A loop arginine marked this site on bacterial methionine–tRNA ligase, pairing with an aspartate of the starting nanobody (VHH) while lying close to one of its arginines. All structures and effects on binding came from computation, not experiment.

Target sequence: MKEQITYDIFDKVDIRVGTVISVKKNEKARKPSLVVEVDFGEEIGIKQSSAQITHYYNEENLKGKQVIGVCNFAEKNIAGVVSQVLILGSIDKEGKVILVHPSQKSENGLPIA

Starting nanobody: EVKLVESGGGLVQPGGSLRLSCAASGFTIRTHDMGWYRQTPGKQRDLVADIYIDGSTRYGDSVKGRFTISRDNTKNTVYLQMNSLKPEDTAVYYCAAFVILRPGFEYWGQGTQVTVSS

A model of the two together, with the target as the first chain:
Amino acid sequence: MKEQITYDIFDKVDIRVGTVISVKKNEKARKPSLVVEVDFGEEIGIKQSSAQITHYYNEENLKGKQVIGVCNFAEKNIAGVVSQVLILGSIDKEGKVILVHPSQKSENGLPIA
Amino acid sequence: EVKLVESGGGLVQPGGSLRLSCAASGFTIRTHDMGWYRQTPGKQRDLVADIYIDGSTRYGDSVKGRFTISRDNTKNTVYLQMNSLKPEDTAVYYCAAFVILRPGFEYWGQGTQVTVSS
């Protein structure tokens, strides 16, 4: 288990619901990756992420799905792609990712607590 | 605080061996791809070895067959066994951790010097 934190540390992480609106391969990444554009509603807007999620996901099964993202990291150039958001998922012992989704449809941009 | 601390570097004669260790703290390596990279002055960091979450590995061409990367998730530590060392292996060796849900965001250690000289 990771070290204990205080609530103020958790509260600094800006976690939102968004909907995937496009998916494409990141041709320049060191490992198979997807570039995902996510709509986080009017306040946050559309944000881009690159992630190693190709074991289970592609354009056909991810576009239109809702995801949970951390929206307040500093931007980082990832193989020529600016990653603005980190989408959350579980990572198994083989490195396979299962993304976190809301259990029911939720409004884009709603905060996660 | 996230830290990677390399150890085991030093001066060794050609044909000798060294074992590098990389102790991680502030995060678990279980969910990260790990690697060793090396740099000589005026050059970019070169791949020495990667070890992925599933335990599979990739090596740079110049070290294949001589170096072995391993990970011990229970000790939160990555190792590099370096055999049959050559003067060309002289470099600063860096440990790295890669965040698979945000590729390009990496943790790096401060490095350990390996010098291969007669």

Residues were numbered sequentially along each chain, not by an antibody scheme. The binder's Asp50 and Asp33 formed salt bridges with target Arg30 and Lys31, respectively. Its CDR3 loop lay against target Ser50 to Gln52 and a hydrophobic surface including Phe73, Leu86, Ile91 and Val97.

## Step 1: Y52I, I100T and L101W

In the starting binder, Tyr52 touched target Lys31, Ile100 shared a backbone hydrogen bond with target Gln52, and Leu101 rested on target Leu86, Gly89, Ile91 and Val97. Replacing all three greatly weakened predicted binding. The variant could not be placed reliably on the target, so no contacts were available to explain the loss.

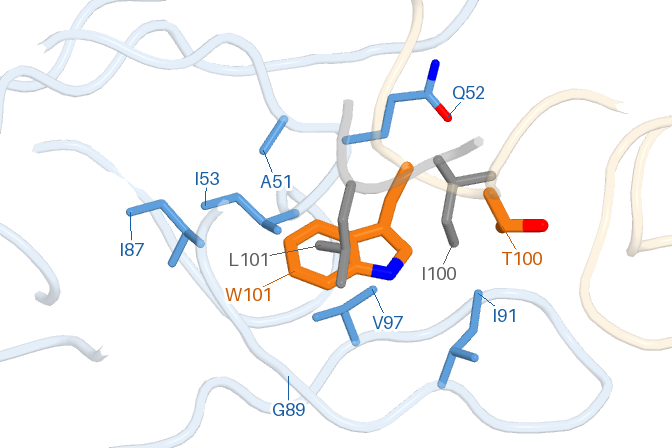
L101W and I100T near target Gln52, Ile91 and Val97, with old side chains gray, new ones orange and target residues blue. Only one of the repeated predictions is pictured each time, with dashes for its possible hydrogen bonds; only those that persist from model to model count as bonds in the text.

## Step 2: P103E

Pro103 in CDR3 lay against target Ser50 and Ala51. On this prediction, P103E made binding stronger, and it was carried forward. Glu103 hydrogen-bonded to target Ser33 and Ser50, while its backbone bonded to Ser50 and Ser83. The gain plausibly came from a carboxylate suited to serine hydroxyls and from a backbone NH, which proline lacks.

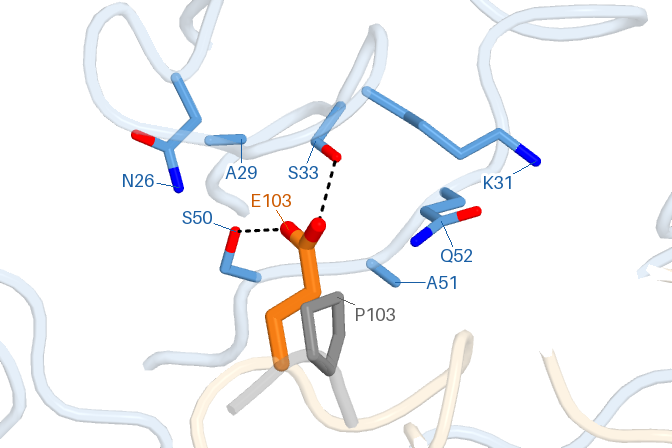
P103E near target Ser33, Ser50, Ala51 and Gln52.

## Step 3: T31Y, D54Y and I100V

Binder Thr31 and Ile100 both touched target Ile91, and Asp54 in CDR2 touched target Glu94. Against the best design so far, the variant ranked far lower for predicted binding. Val100 kept the isoleucine's contacts, but Tyr31 moved to target Lys2 and Tyr54 to target Asp92 and Lys93. The bulky rings may have fitted this edge poorly, although no replacement was isolated.

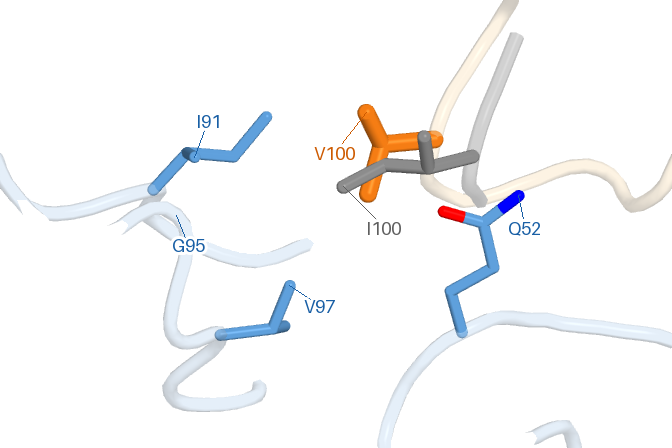
I100V near target Gln52, Ile91, Gly95 and Val97.

## Step 4: R102M

Arg102 in CDR3 lay along target Phe73, Ser83 and Leu86 and hydrogen-bonded to the backbone of Ala74 and Ser83. Owing to R102M, the modelled complex strengthened, and the replacement was kept. Met102 gave up those bonds but added target Gln84 and Val85 to its contacts, while binder Phe105 reached target Phe73. A flexible, uncharged chain probably suited this largely nonpolar patch better.

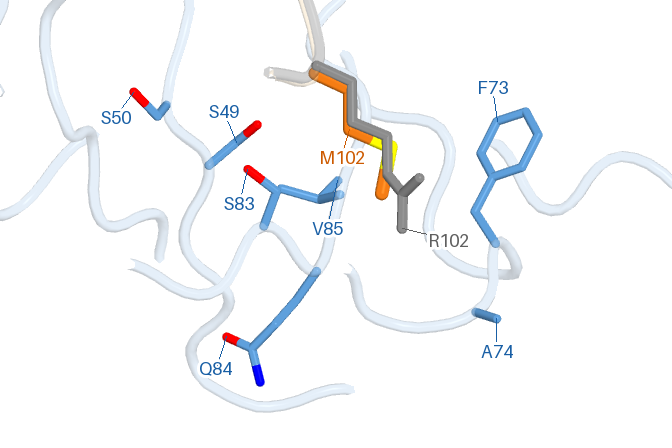
R102M near target Phe73, Ser83, Gln84 and Val85.

## Step 5: D50Y, L101I and M102F

Binder Asp50 paired with target Arg30, while Leu101 and Met102 in CDR3 covered the hydrophobic surface. Predicted affinity after their replacement stood far below that of the best design so far. Tyr50 only grazed target Arg30, Ile101 lost target Ile91, and Phe102 lost target Gln84. The broken salt bridge was a likely contributor, but its effect could not be separated from the repacking.

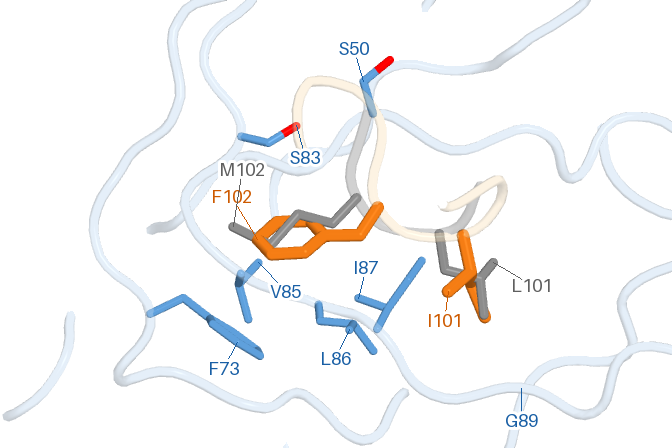
L101I and M102F near target Phe73, Val85, Leu86 and Gly89.

## Step 6: E103D

Binder Glu103 hydrogen-bonded to target Ser33, Ser50 and Gln52 and also touched Ala51 and Ile78. E103D had little effect on predicted binding, and glutamate stayed. The shorter Asp103 preserved the hydrogen bonds with less packing, suggesting that the polar network mattered more than chain length.

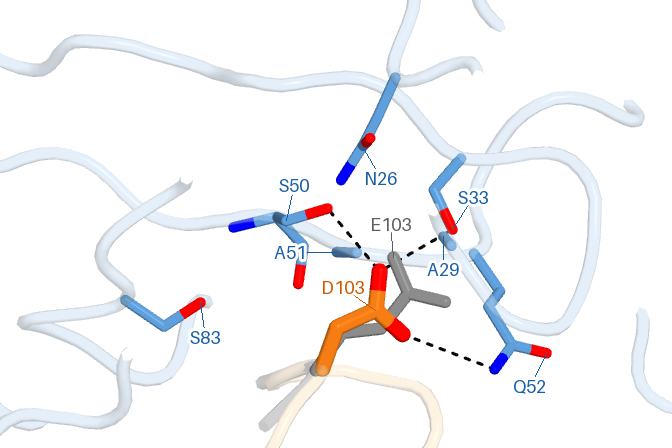
E103D near target Ser33, Ser50, Gln52 and Ser83.

## Step 7: Y52R, L101F and F105R

Binder Tyr52 contacted target Lys31, Leu101 sat on the hydrophobic surface, and Phe105 met target Phe73 and Lys76. In the model, these replacements made binding much weaker. Arg52 brought a positive charge near target Lys31, and Arg105 traded packing for a bond to the target's Ala74 backbone. Phe101 remained in contact, but binder Met102 lost target Gln84 and Val85. Repulsion and disturbed CDR3 packing may both have contributed.

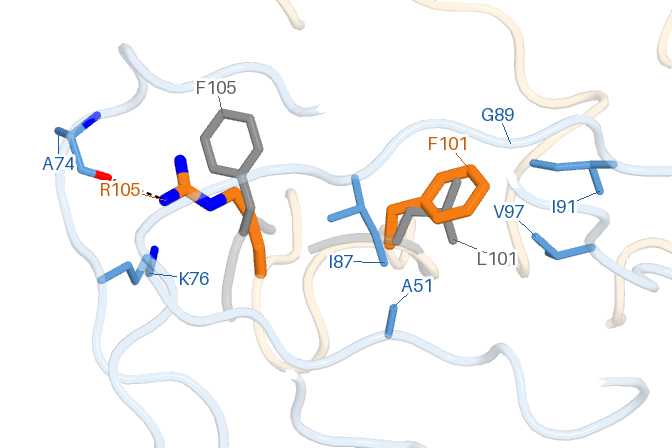
L101F and F105R near target Ala74, Lys76, Ile91 and Val97.

## Step 8: L101V, M102A and E103D

Binder Leu101 touched target Gly89, Ile91 and Val97, Met102 spanned the patch beside target Phe73, and Glu103 held the polar network. Compared with the best design so far, the variant ranked lower for predicted binding. Val101 reached only target Leu86 and Val97, and Ala102 only Leu86. Because E103D alone had been about neutral, the shortened hydrophobic chains were the likelier cause.

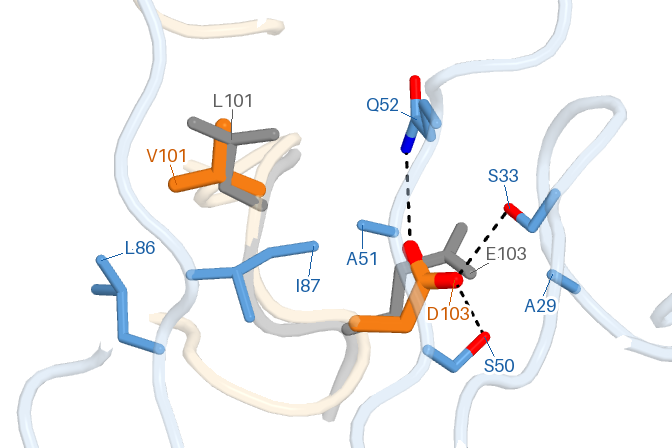
E103D and L101V near target Ser33, Ser50, Gln52 and Leu86.

## Step 9: I100Y

Ile100 in CDR3 rested against target Gln52 and Ile91 and paired its backbone with that of Gln52. With I100Y, the computed complex weakened. Tyr100 extended to target Gly95 and Val97 and hydrogen-bonded to the Gly95 backbone, but the pairing with Gln52 disappeared. Accommodating the ring probably pulled the main chain out of position.

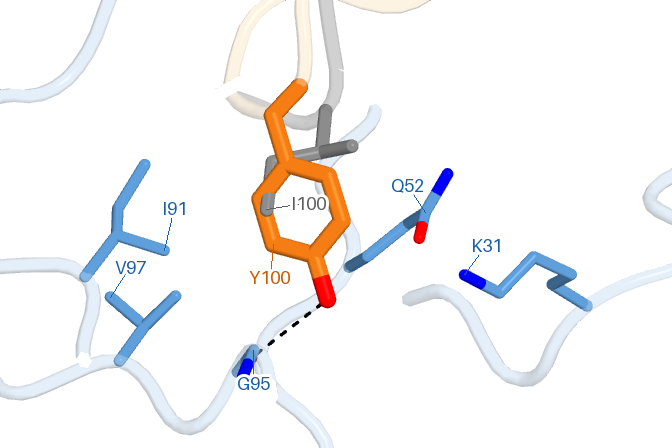
I100Y near target Gln52, Ile91, Gly95 and Val97.

## Step 10: V99L

Val99 in CDR3 made only glancing contact with target Leu86. Expected affinity after V99L stood about level with that of the best design so far, and valine was retained. Leu99 was just as marginal a contact, so its extra length apparently added nothing.

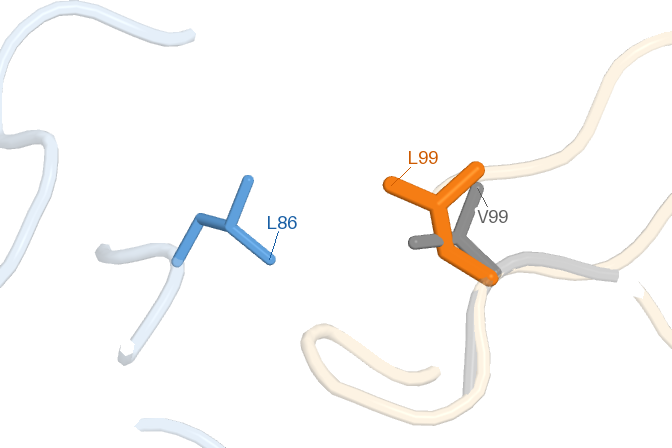
V99L near target Leu86.

## Step 11: Y52S, L101S and M102A

Binder Tyr52 leaned on target Lys31, while Leu101 and Met102 supplied much of CDR3's nonpolar contact. The three replacements sharply weakened predicted binding. Ser52 hydrogen-bonded to target Lys31, but Ser101 scarcely reached the surface and Ala102 kept only target Leu86. The new bond probably could not offset so much lost packing.

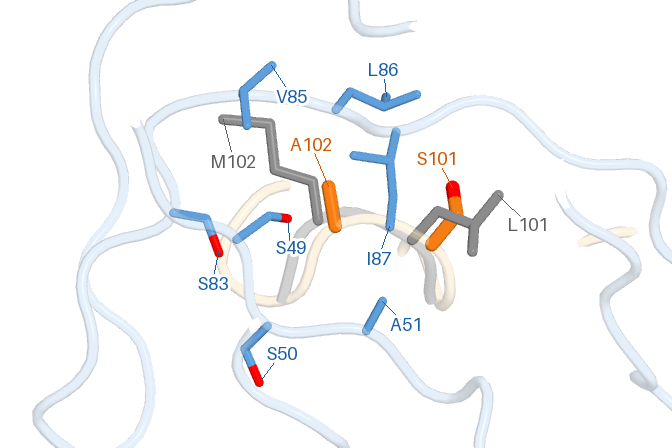
M102A and L101S near target Ser50, Ser83, Val85 and Leu86.

## Step 12: R30S, R58Y and F105L

The binder's own Arg30, in CDR1, had no lasting target contact. Its Arg58, in CDR2, lay near target Arg30, and its Phe105 touched target Phe73 and Lys76. On this prediction, the replacements made binding stronger, and all three were carried forward.

Ser30 stayed free, Tyr58 settled against target Arg30, Leu105 kept the phenylalanine's partners, and binder Leu101 regained target Leu86. Relief of charge repulsion was a plausible reason, although no single replacement could be credited.

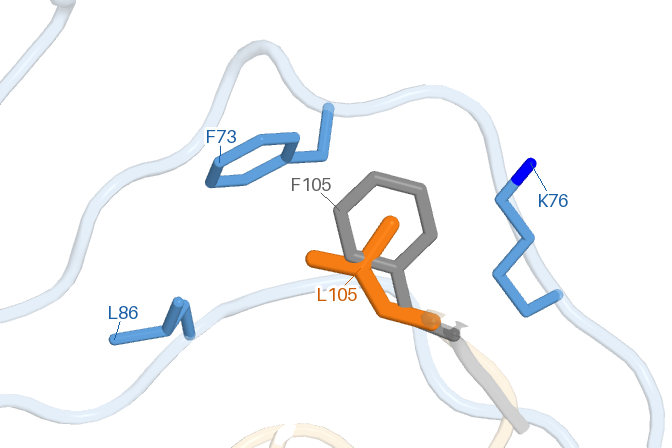
F105L near target Phe73, Lys76 and Leu86.

## Step 13: I53Y

Ile53 in CDR2 touched target Gly95. Benchmarked against the best design so far, the I53Y variant ranked far lower for predicted binding. Tyr53 hydrogen-bonded to the backbone of target Ile91 and Asp92 and packed more widely, while binder Thr31 lost Ile91. The ring may have displaced its neighbour, but the contacts did not explain so large a drop.

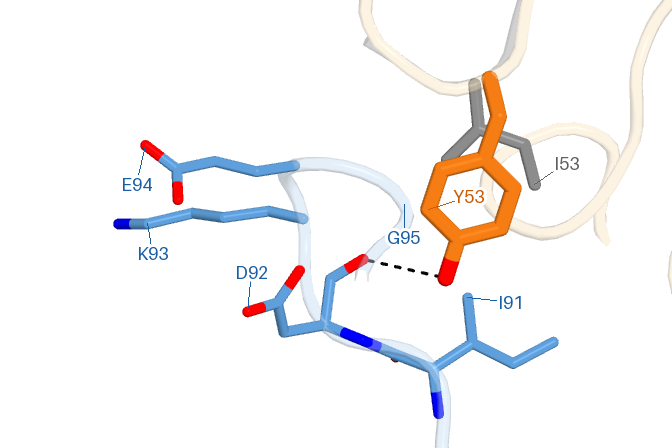
I53Y near target Ile91, Asp92, Lys93 and Gly95.

## Step 14: Y58E

Binder Tyr58 rested against target Arg30. After Y58E, the modelled complex stayed about as stable as before, and tyrosine remained. Despite its complementary charge, Glu58 formed no persistent contact, which suggested that the ring's packing had contributed little.

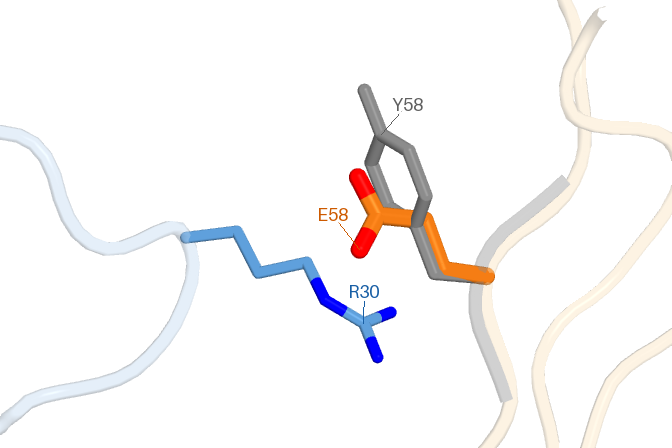
Y58E near target Arg30.

## Step 15: T28D

Thr28 in CDR1 only brushed target Lys2. Computed affinity after T28D stood roughly level with that of the best design so far, which was left unchanged. Asp28 found no steady partner and was probably too peripheral to hold a salt bridge.

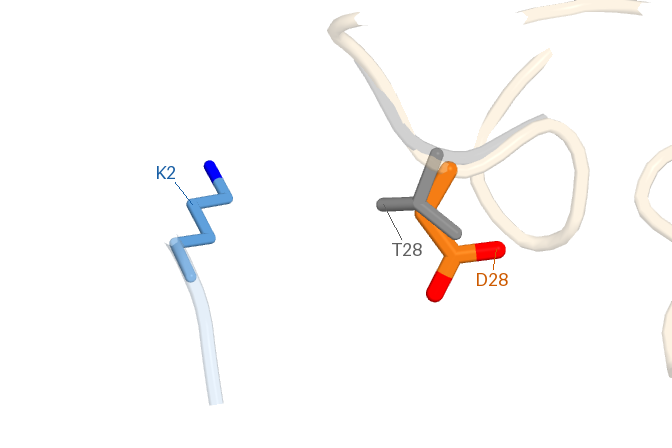
T28D near target Lys2.

## Step 16: G104W

Gly104 in CDR3 lay just within reach of target Lys76 and Ile78. G104W weakened predicted binding. Trp104 nevertheless contacted target Ile78, Val81 and Ser83 and hydrogen-bonded to the Val81 backbone. The loop may have needed a conformation that glycine adopts more easily.

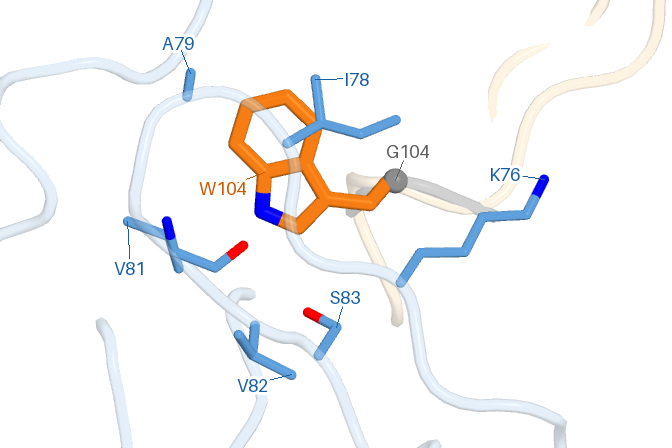
G104W near target Lys76, Ile78, Val81 and Ser83.

## Step 17: G104R

The same glycine, beside target Lys76 and Ile78, became arginine. As modelled, G104R made binding weaker. Arg104 touched both residues and bonded to the target's Ala74 backbone, but binder Leu101 lost target Gly89, and Met102 lost target Gln84 and Val85. As with tryptophan, a large side chain may have strained the loop despite adding hydrogen bonds.

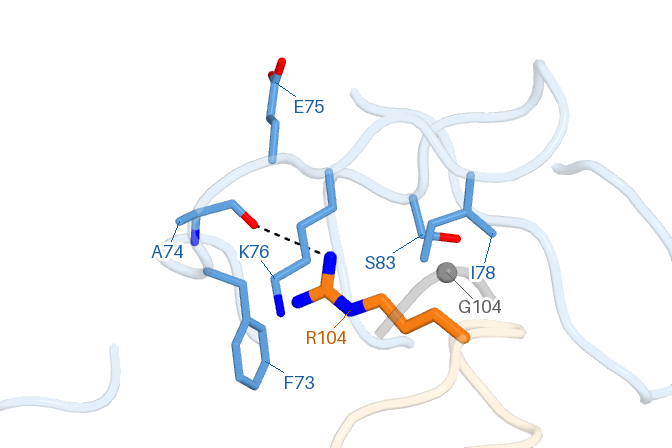
G104R near target Ala74, Lys76 and Ile78.

## Step 18: Y58A

Y58A removed the binder ring that lay against target Arg30. The variant ranked about equally with the best design so far for predicted binding and was not adopted. Ala58 made no sustained contact. With tyrosine, glutamate and alanine performing alike, any earlier benefit at this position probably came from removing arginine.

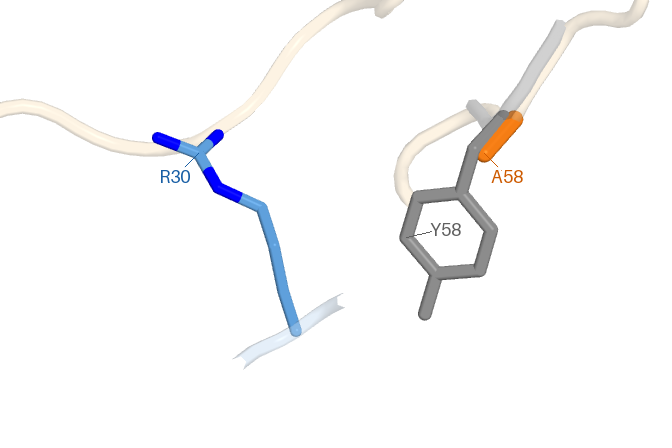
Y58A near target Arg30.

## Final design and preferences of the site

The overall best design came from step 12 and carried R30S, R58Y, R102M, P103E and F105L. Its predicted binding was far better than that of the starting nanobody, and its interface was modelled with confidence.

Final sequence: EVKLVESGGGLVQPGGSLRLSCAASGFTISTHDMGWYRQTPGKQRDLVADIYIDGSTYYGDSVKGRFTISRDNTKNTVYLQMNSLKPEDTAVYYCAAFVILMEGLEYWGQGTQVTVSS

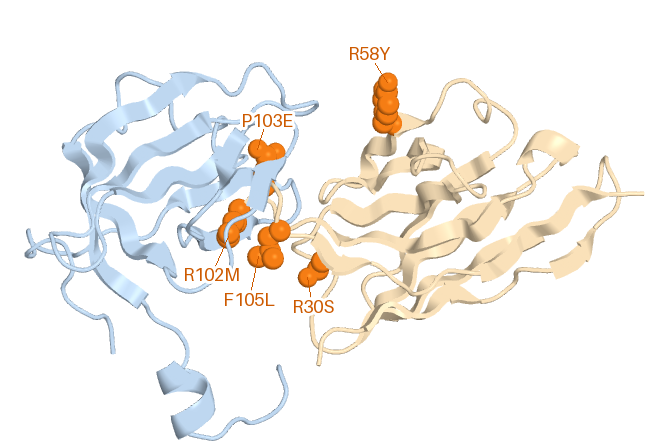
The final complex, with the target pale blue, the binder pale orange and side chains that differ from the start as orange spheres.

The predictions favored an interface carried by CDR3. At binder position 100, isoleucine preserved the backbone pairing with target Gln52. Medium-sized hydrophobic chains, Leu101 and Met102, covered the target surface from Phe73 and Leu86 to Ile91 and Val97. Either acidic residue at 103 engaged target Ser33, Ser50 and Gln52. Glycine was preferred at 104, and a nonpolar residue at 105 met target Phe73 and Lys76.

Facing target Arg30 and Lys31, the favored designs kept binder Asp33, Asp50 and Tyr52, with a neutral or acidic residue at 58. Single replacements argued against tyrosine at binder positions 53 and 100 and against large residues at 104, even when they added contacts. Combined replacements argued, less directly, against shrinking 101 and 102, breaking the Asp50 salt bridge, or placing positive charge beside the target's basic loop.